Mutating a minibinder against a DUF971 protein

The target is a DUF971 domain-containing protein from the Bacteroidota/Chlorobiota group.

Target sequence: MSMQPTKLDVFQSTQQLHIEWPDGKIHELPFFGLRKNCPCVVCRGGHEKMGQFELELFFVQPTGLMEELRMKSLKAVGRHAIRITWSDGHNDGMYRHEDLYEWGEYVGAKQG

Starting binder, 67 residues: MNLEDENFVESHKEFMKEEIIDVILENGTTSPEEIKKEILEEFADFGPEEAEYYSELLIYVLREILA

A model of the two together, with the target as the first chain:
């Protein structure tokens, strides 16, 4: 049974999604990393040069249009995932809570 | 339709199982048709590639659980 976030906060000015979890952990995930690791079939197939998740991208500074990237909406998909709509029009990613937790642990351990 | 990606299928199989179990418990049903209807609505707004892929995975997982 995957954990469900207890709180999701979107910070457009710092381009971060903050996630609170039932175990008391708080994770801070940069938009660029979330967008580049979008789990949709197109993005996985090399749309963004990524065929699988590359968590080092959470530490890359966005350039160009990605400097203005915003999260337009965030909606639940069932009880175990969220869907994100990005300002570039992309909205096909189903972000599983299990992946978001693991990504948050990775980012926290690397300390940005 | 590429359920040949074993790593993707195995990792998302558990997600689908959890969703199916939630529908069974919340609706008091084991009807495959009702379970499919509820879960497919969660994918209705995705693009056609995603909707097709997750629908096929749902059918596969549902068959394994209820057969």
């Amino acid at each position: 049974m995957s954990m469900q976030p207890t709180k999701l906060d979107v910070f457009q000015s710092t381009q971060q999604l903050h996630i609170e979890w039932p175990d008391g952990k708080i994770h801070e995930l940069p938009f660029f990393g979330l967008r580049k690791n979008c789990p949709c079939v197109v993005c996985r197939g090399g749309h963004e040069k990524m065929g699988q998740f590359e968590l080092e991208l959470f530490f890359v500074q966005p350039t160009g249009l990605m400097e203005e990237l915003r999260m337009k909406s965030l909606k639940a998909v069932g009880r175990h995932a969220i869907r994100i709509t990005w300002s570039d029009g992309h909205n096909d990613g189903m972000y599983r809570h299990e992946d978001l937790y693991e990504w948050g642990e990775y980012v926290g351990a690397k300390q940005g | 339709m590429n359920l040949e990606d074993e790593n993707f299928v195995e990792s998302h199989k558990e997600f689908m199982k959890e969703e199916i179990i939630d529908v069974i418990l919340e609706n008091g049903t084991t009807s495959p048709e009702e379970i499919k209807k509820e879960i497919l609505e969660e994918f209705a707004d995705f693009g056609p590639e995603e909707a097709e892929y997750y629908s096929e995975l749902l059918i596969y997982v549902l068959r394994e659980i209820l057969a």

All structures and binding outcomes here come from a prediction model, not from measurements.

Q: What does F8W/F46Y do to the starting binder?

A: The mutant comes out behind in the prediction, with no reliable placement on the target. In the starting design, the binder's F8 rests against target R44, and its F46 reaches from a loop to target V77, R83, D92 and M94. Both mutations keep an aromatic ring but add bulk and a polar group. Either might spoil the fit, and the starting design remains the current lead.

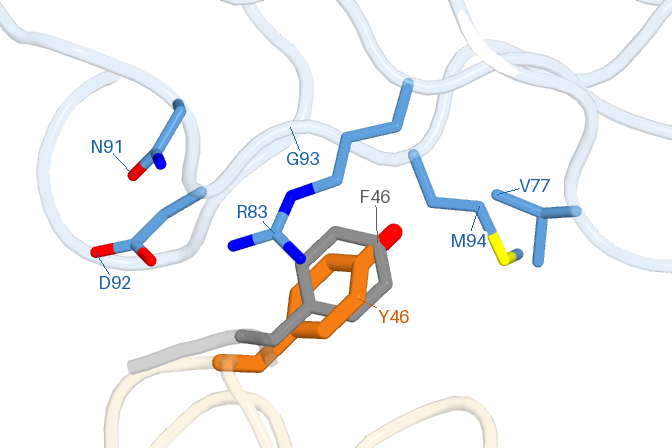
F46Y near target V77, R83, D92 and M94, with the old side chain in gray, the new one in orange and target residues in blue. Here and below, any dashes link polar atoms that lie close in one sampled model; the text goes by what most predictions agree on, which may be fewer bonds.

Q: How does F8H/F15Y/E26R fare?

A: It is predicted to be harmless but no improvement, so it is set aside. H8 trades target R44 for G51 and Q52. Y15 keeps the phenylalanine's contacts with target H80, A81, M94 and R96 and adds a hydrogen bond to the V77 backbone. R26 replaces a salt bridge to target R79 with two positive charges close together. Gains and losses may cancel, or none may matter much.

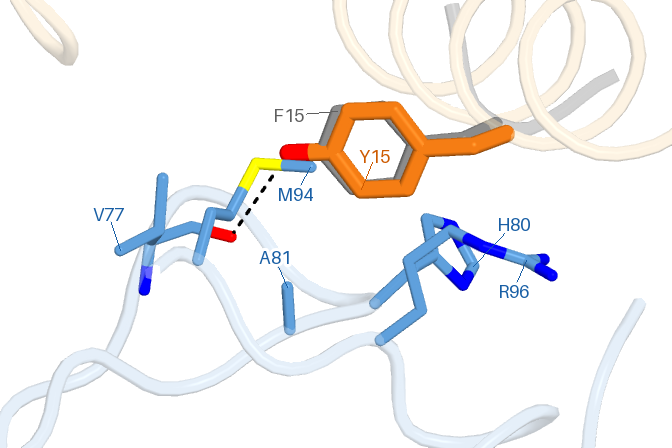
F15Y among target V77, H80, A81, M94 and R96.

Q: What happens with E26N/E42D?

A: The prediction hardly moves, and the current lead stays. Neutral N26 gives up the salt bridge to target R79, but the binder's D22, a helical turn away, forms one instead and may compensate. The shorter D42 touches target V77 and hydrogen bonds to the backbone of G78, where the glutamate used to lie.

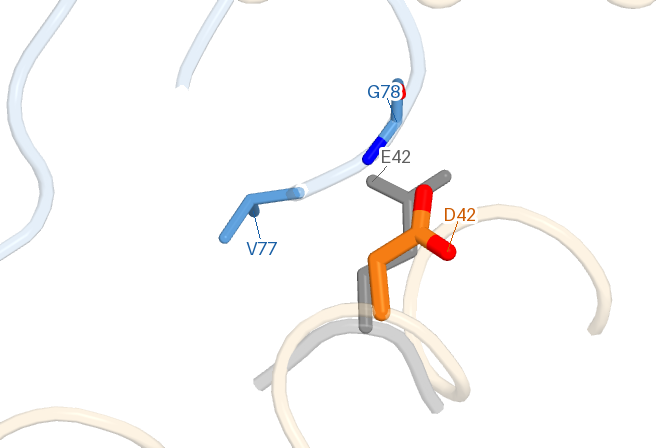
E42D beside target V77 and G78.

Q: And D22E/E50M?

A: This pair is predicted to destabilize the complex and is dropped, with the binder's position left uncertain. D22 had leaned on target R79 and hydrogen bonded to H80. E50 had fitted against target C40 and D92 while hydrogen bonding to the V41 backbone. Methionine cannot readily replace that bond, and a longer acid at 22 may overshoot its partner, but the two effects cannot be separated.

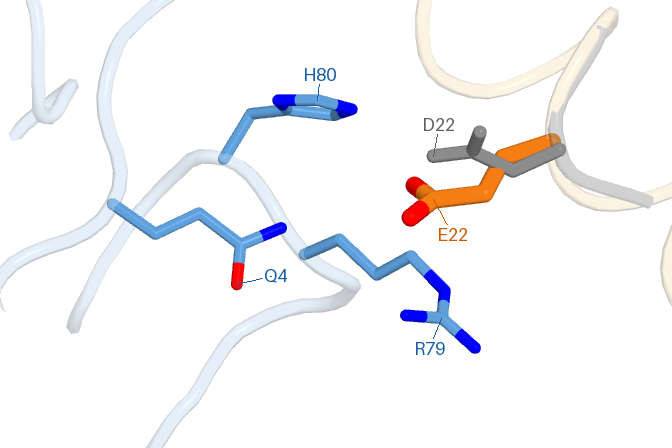
D22E near target Q4, R79 and H80, with the mutant laid onto the earlier design's pose.

Q: What is the effect of H12F/F15H/E50L?

A: The trio is predicted to be harmful, yields no trustworthy pose and is discarded. H12 had touched target R96. Histidine at 15 puts a smaller, more polar ring where phenylalanine lay against target H80, A81, M94 and R96. Leucine at 50, like methionine, removes the carboxylate, which suggests that its bond to the target backbone matters, though other mutations accompany it both times.

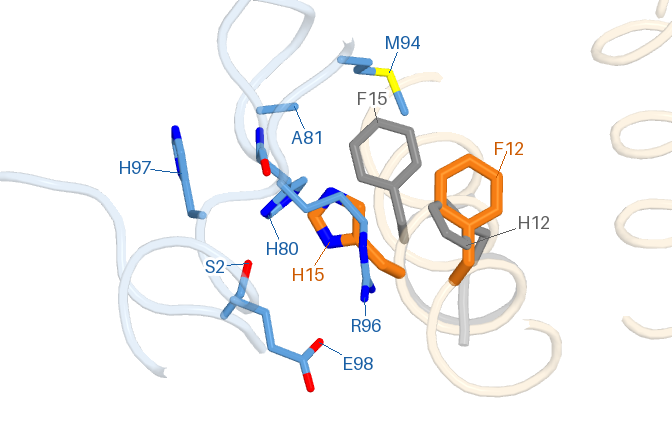
F15H and H12F near target H80, A81, M94 and R96, with the mutant laid onto the earlier design's pose.

Q: How about E6S/N7D/V9S, in the N-terminal loop?

A: This mutant comes out ahead in the prediction and becomes the current lead. None of the original three residues had a consistent target contact. Now D7 meets target H47, S9 meets M50 and S6 grazes E48, while the binder's M1 and L3 also settle against target H47. Removing the acid at 6 may ease the approach to target E48, though D7 adds another nearby. The loop as a whole appears to find a new resting place.

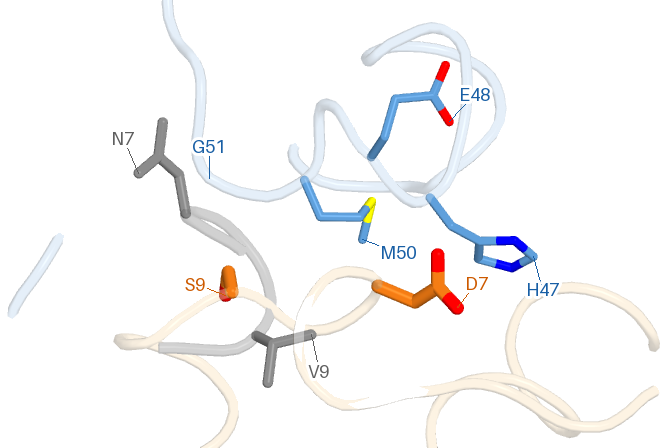
N7D and V9S near target H47, E48, M50 and G51, with the old binder laid onto the new pose.

Q: What comes of E49Y/Y54V in the third helix?

A: It falls behind the current lead in the prediction, with no dependable pose, and is not kept. E49 had only brushed target V41 and V42, while Y54 rested against target M94. Valine is probably too short to take that ring's place and is less comfortable in a helix, although the bulky Y49 could also be responsible.

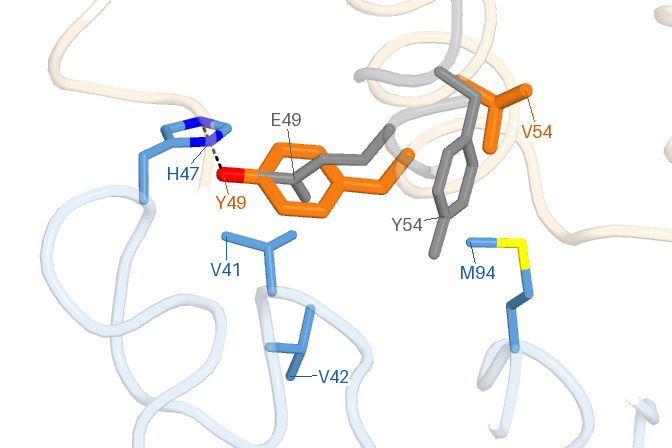
E49Y and Y54V near target V41, V42, H47 and M94.

Q: What does S11G/Y53F do?

A: It is predicted to stabilize the complex, and both mutations enter the current lead. G11 keeps its backbone hydrogen bond to target R96 but loses the serine's side-chain bonds to R96 and D99. F53 touches target V41, H47 and M50, just as tyrosine did. The binder's H12, E49 and E52 pick up contacts while D7 and S9 lose theirs, and this reshuffling offers no clear explanation.

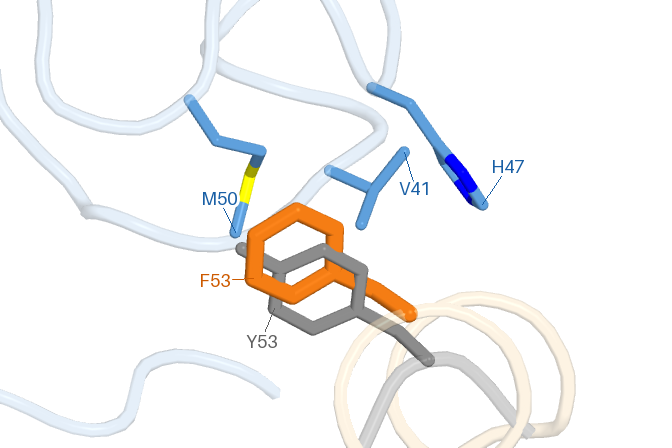
Y53F against target V41, H47 and M50.

Q: How does F46M/E52I compare?

A: The prediction puts it behind, so the current lead is unchanged. Of the target residues F46 touched, V77, R83, D92 and M94, methionine holds on to only M94. A flexible chain seems a poor substitute for a broad, flat ring here. I52 also pulls away from target H47, so the loss may be shared.

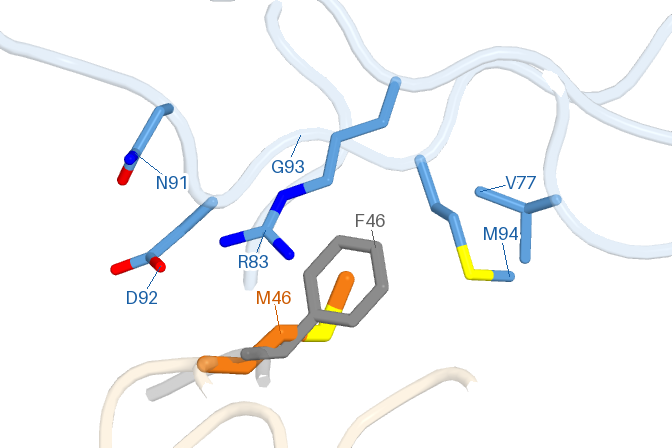
F46M near target V77, R83, D92 and M94.

Q: What about F53Y on its own?

A: Restoring the tyrosine is predicted to be helpful, and it is carried forward. The ring still meets target V41, H47 and M50, and the binder's D7 and S9 regain their contacts. The hydroxyl may suit this partly polar patch, though no hydrogen bond from it appears. The current lead now differs from the E6S/N7D/V9S mutant only by S11G, so the earlier gain points to the glycine, perhaps because it lets the helix sit more comfortably by target R96.

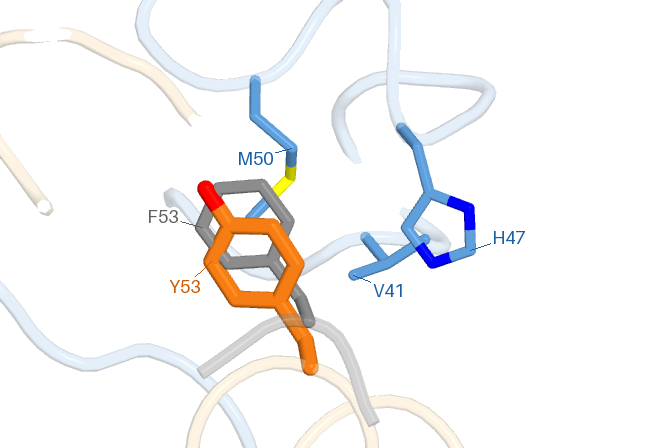
F53Y against target V41, H47 and M50.

Q: What happens with L3V/E19R?

A: This mutant comes out far behind in the prediction and is dropped. The shorter V3 loses target H47. E19 had lain against target G78 and H80 and hydrogen bonded to the backbone of R79 and H80, whereas R19 only skims G78. Arginine cannot accept hydrogen bonds from backbone NH groups, and it brings positive charge toward target R79. That makes E19R the likelier cause, although it is not tested alone.

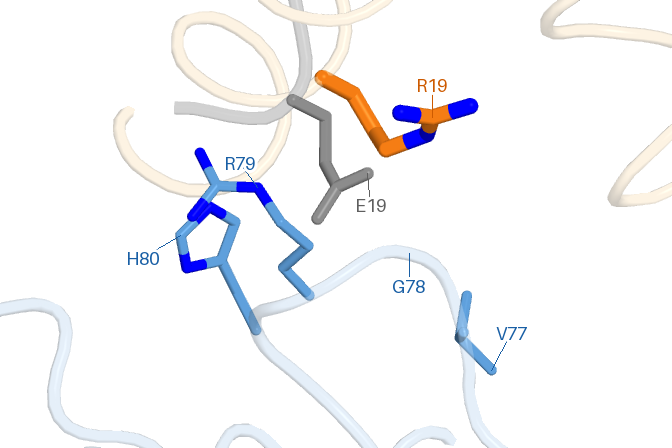
E19R beside target V77, G78, R79 and H80.

Q: How does E18L/E49L fare?

A: The pair is predicted to stabilize the complex and joins the current lead. L18 gives up a hydrogen bond to the backbone of target S2 but stays against H80. L49, like the glutamate before it, only brushes target V41, and now V42 too. The contacts explain little. Leucine favors helices and is easier to shield from water than a charged side chain, which could help at either position.

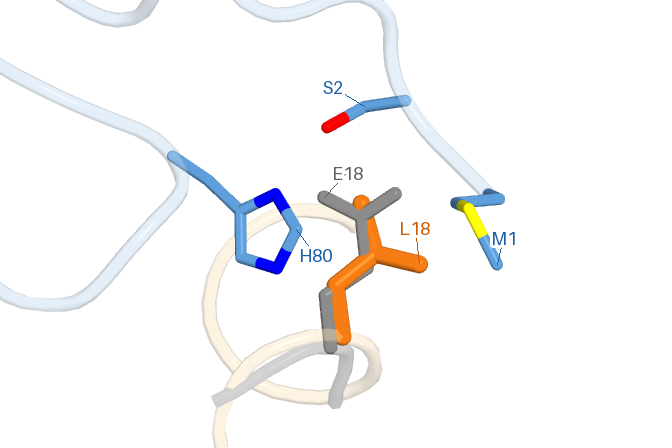
E18L near target M1, S2 and H80.

Q: What is the effect of Y54F?

A: It is predicted to be harmless, with no gain, and the tyrosine stays. Phenylalanine meets target M94 just as tyrosine does, so the hydroxyl looks dispensable. Together with the earlier valine mutant, this suggests that the ring is the useful part.

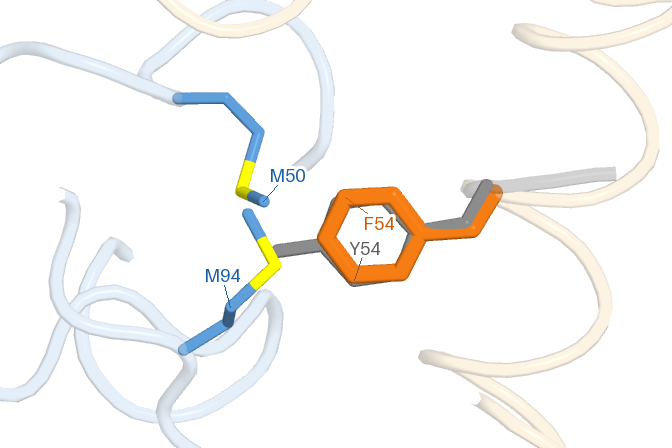
Y54F near target M50 and M94.

Q: And D22E/F46L?

A: The pair is predicted to be very harmful and is left behind. E22 forms a salt bridge with target R79 but loses the hydrogen bond to H80. L46 keeps target R83 and M94 but loses V77 and D92. The binder's E42 and G47 also lose hydrogen bonds, to target G78 and D92, as though the surrounding stretch has slipped. Both positions have featured in predicted losses before, so neither can take all the blame.

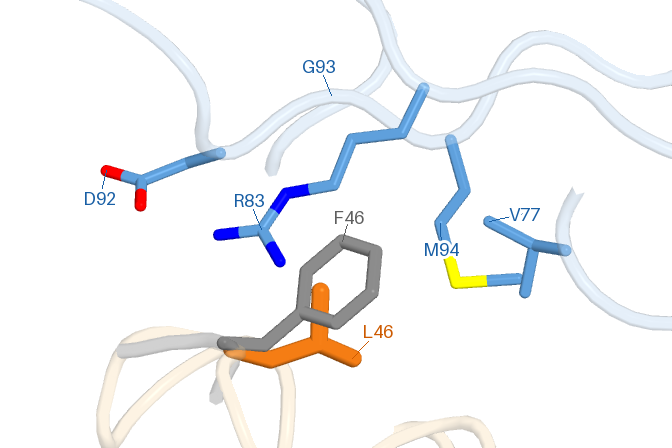
F46L near target V77, R83, D92 and M94.

Q: What does M1Q/A51R/A67Q do?

A: It comes out ahead in the prediction and becomes the current lead. None of the new side chains touches the target consistently, and Q1 gives up the methionine's contact with target H47. Elsewhere, the binder's H12 gains a contact with target R96. The contacts do not really account for the improvement.

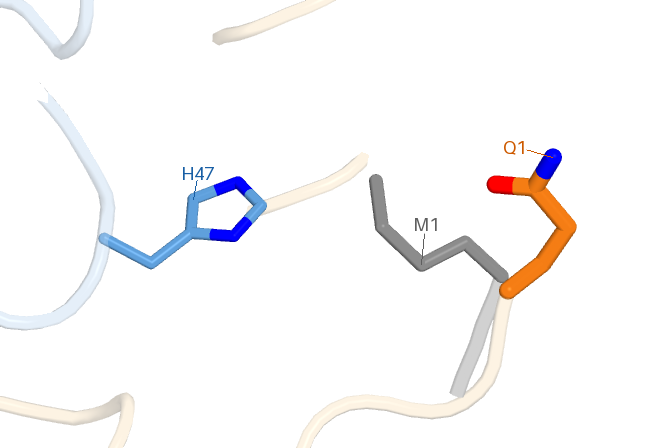
M1Q near target H47.

Q: What comes of D7L/G11D/F46N?

A: It is predicted to destabilize the complex severely, leaving no credible pose, and is not kept. L7 removes an acid that touched target H47 but sat near the like-charged E48. D11 puts a charged side chain where glycine's backbone bonded to target R96, and N46 swaps the ring against target V77, R83 and D92 for a small amide. The last two fit earlier hints about these positions, but none is isolated.

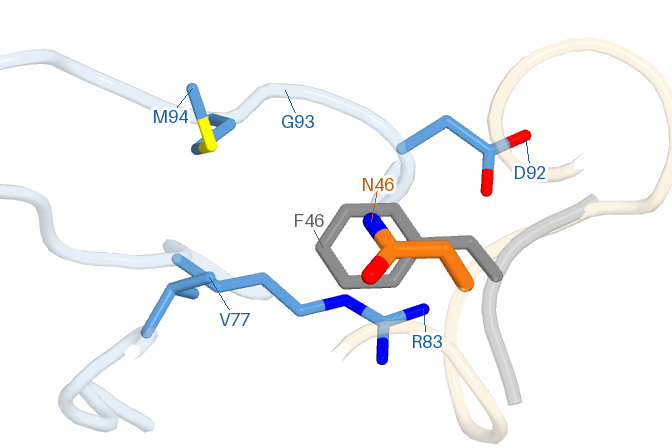
F46N near target V77, R83, D92 and M94, with the mutant laid onto the earlier design's pose.

The best design overall carries M1Q/E6S/N7D/V9S/S11G/E18L/E49L/A51R/A67Q. It comes out far ahead of the start in the prediction, with a confidently modelled interface.

Final binder: QNLEDSDFSEGHKEFMKLEIIDVILENGTTSPEEIKKEILEEFADFGPLEREYYSELLIYVLREILQ

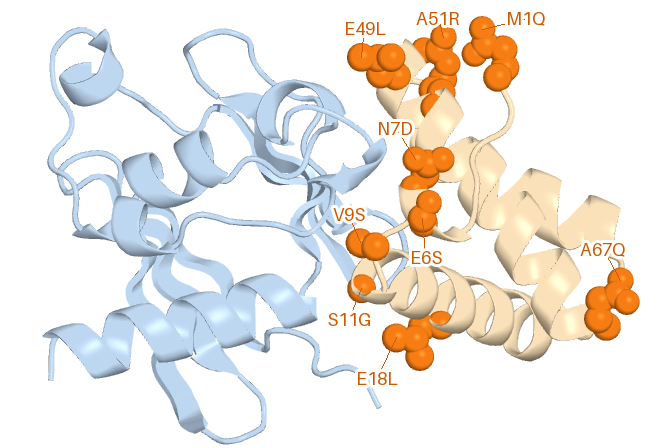
The whole final complex, with the target in pale blue, the binder in pale orange and side chains that differ from the start as orange spheres.

The predictions favor a binder that lays aromatic rings across this target. Phenylalanine at 46 covers target V77, R83 and D92, and every mutant replacing it falls behind, though always alongside other mutations. Position 15 suits phenylalanine, and apparently tyrosine, against target H80, A81, M94 and R96. Tyrosine is preferred at 53, facing target V41, H47 and M50, while either ring serves at 54 against target M94.

Around those rings, the predictions favor keeping well-placed acids: E19 at the backbone of target R79 and H80, D22 at target H80, and E50 at the backbone of target V41. The salt bridge from E26 looks more negotiable. Glycine is favored at 11, the leucines at 18 and 49 as a pair, and the small polar residues at 6, 7 and 9 as a group, near target H47 and M50.

The changes to avoid, judging from combined mutants, are replacing F46, reversing the charge at 19, lengthening the acid at 22, making 50 hydrophobic, and giving up the larger rings at 15 and 54.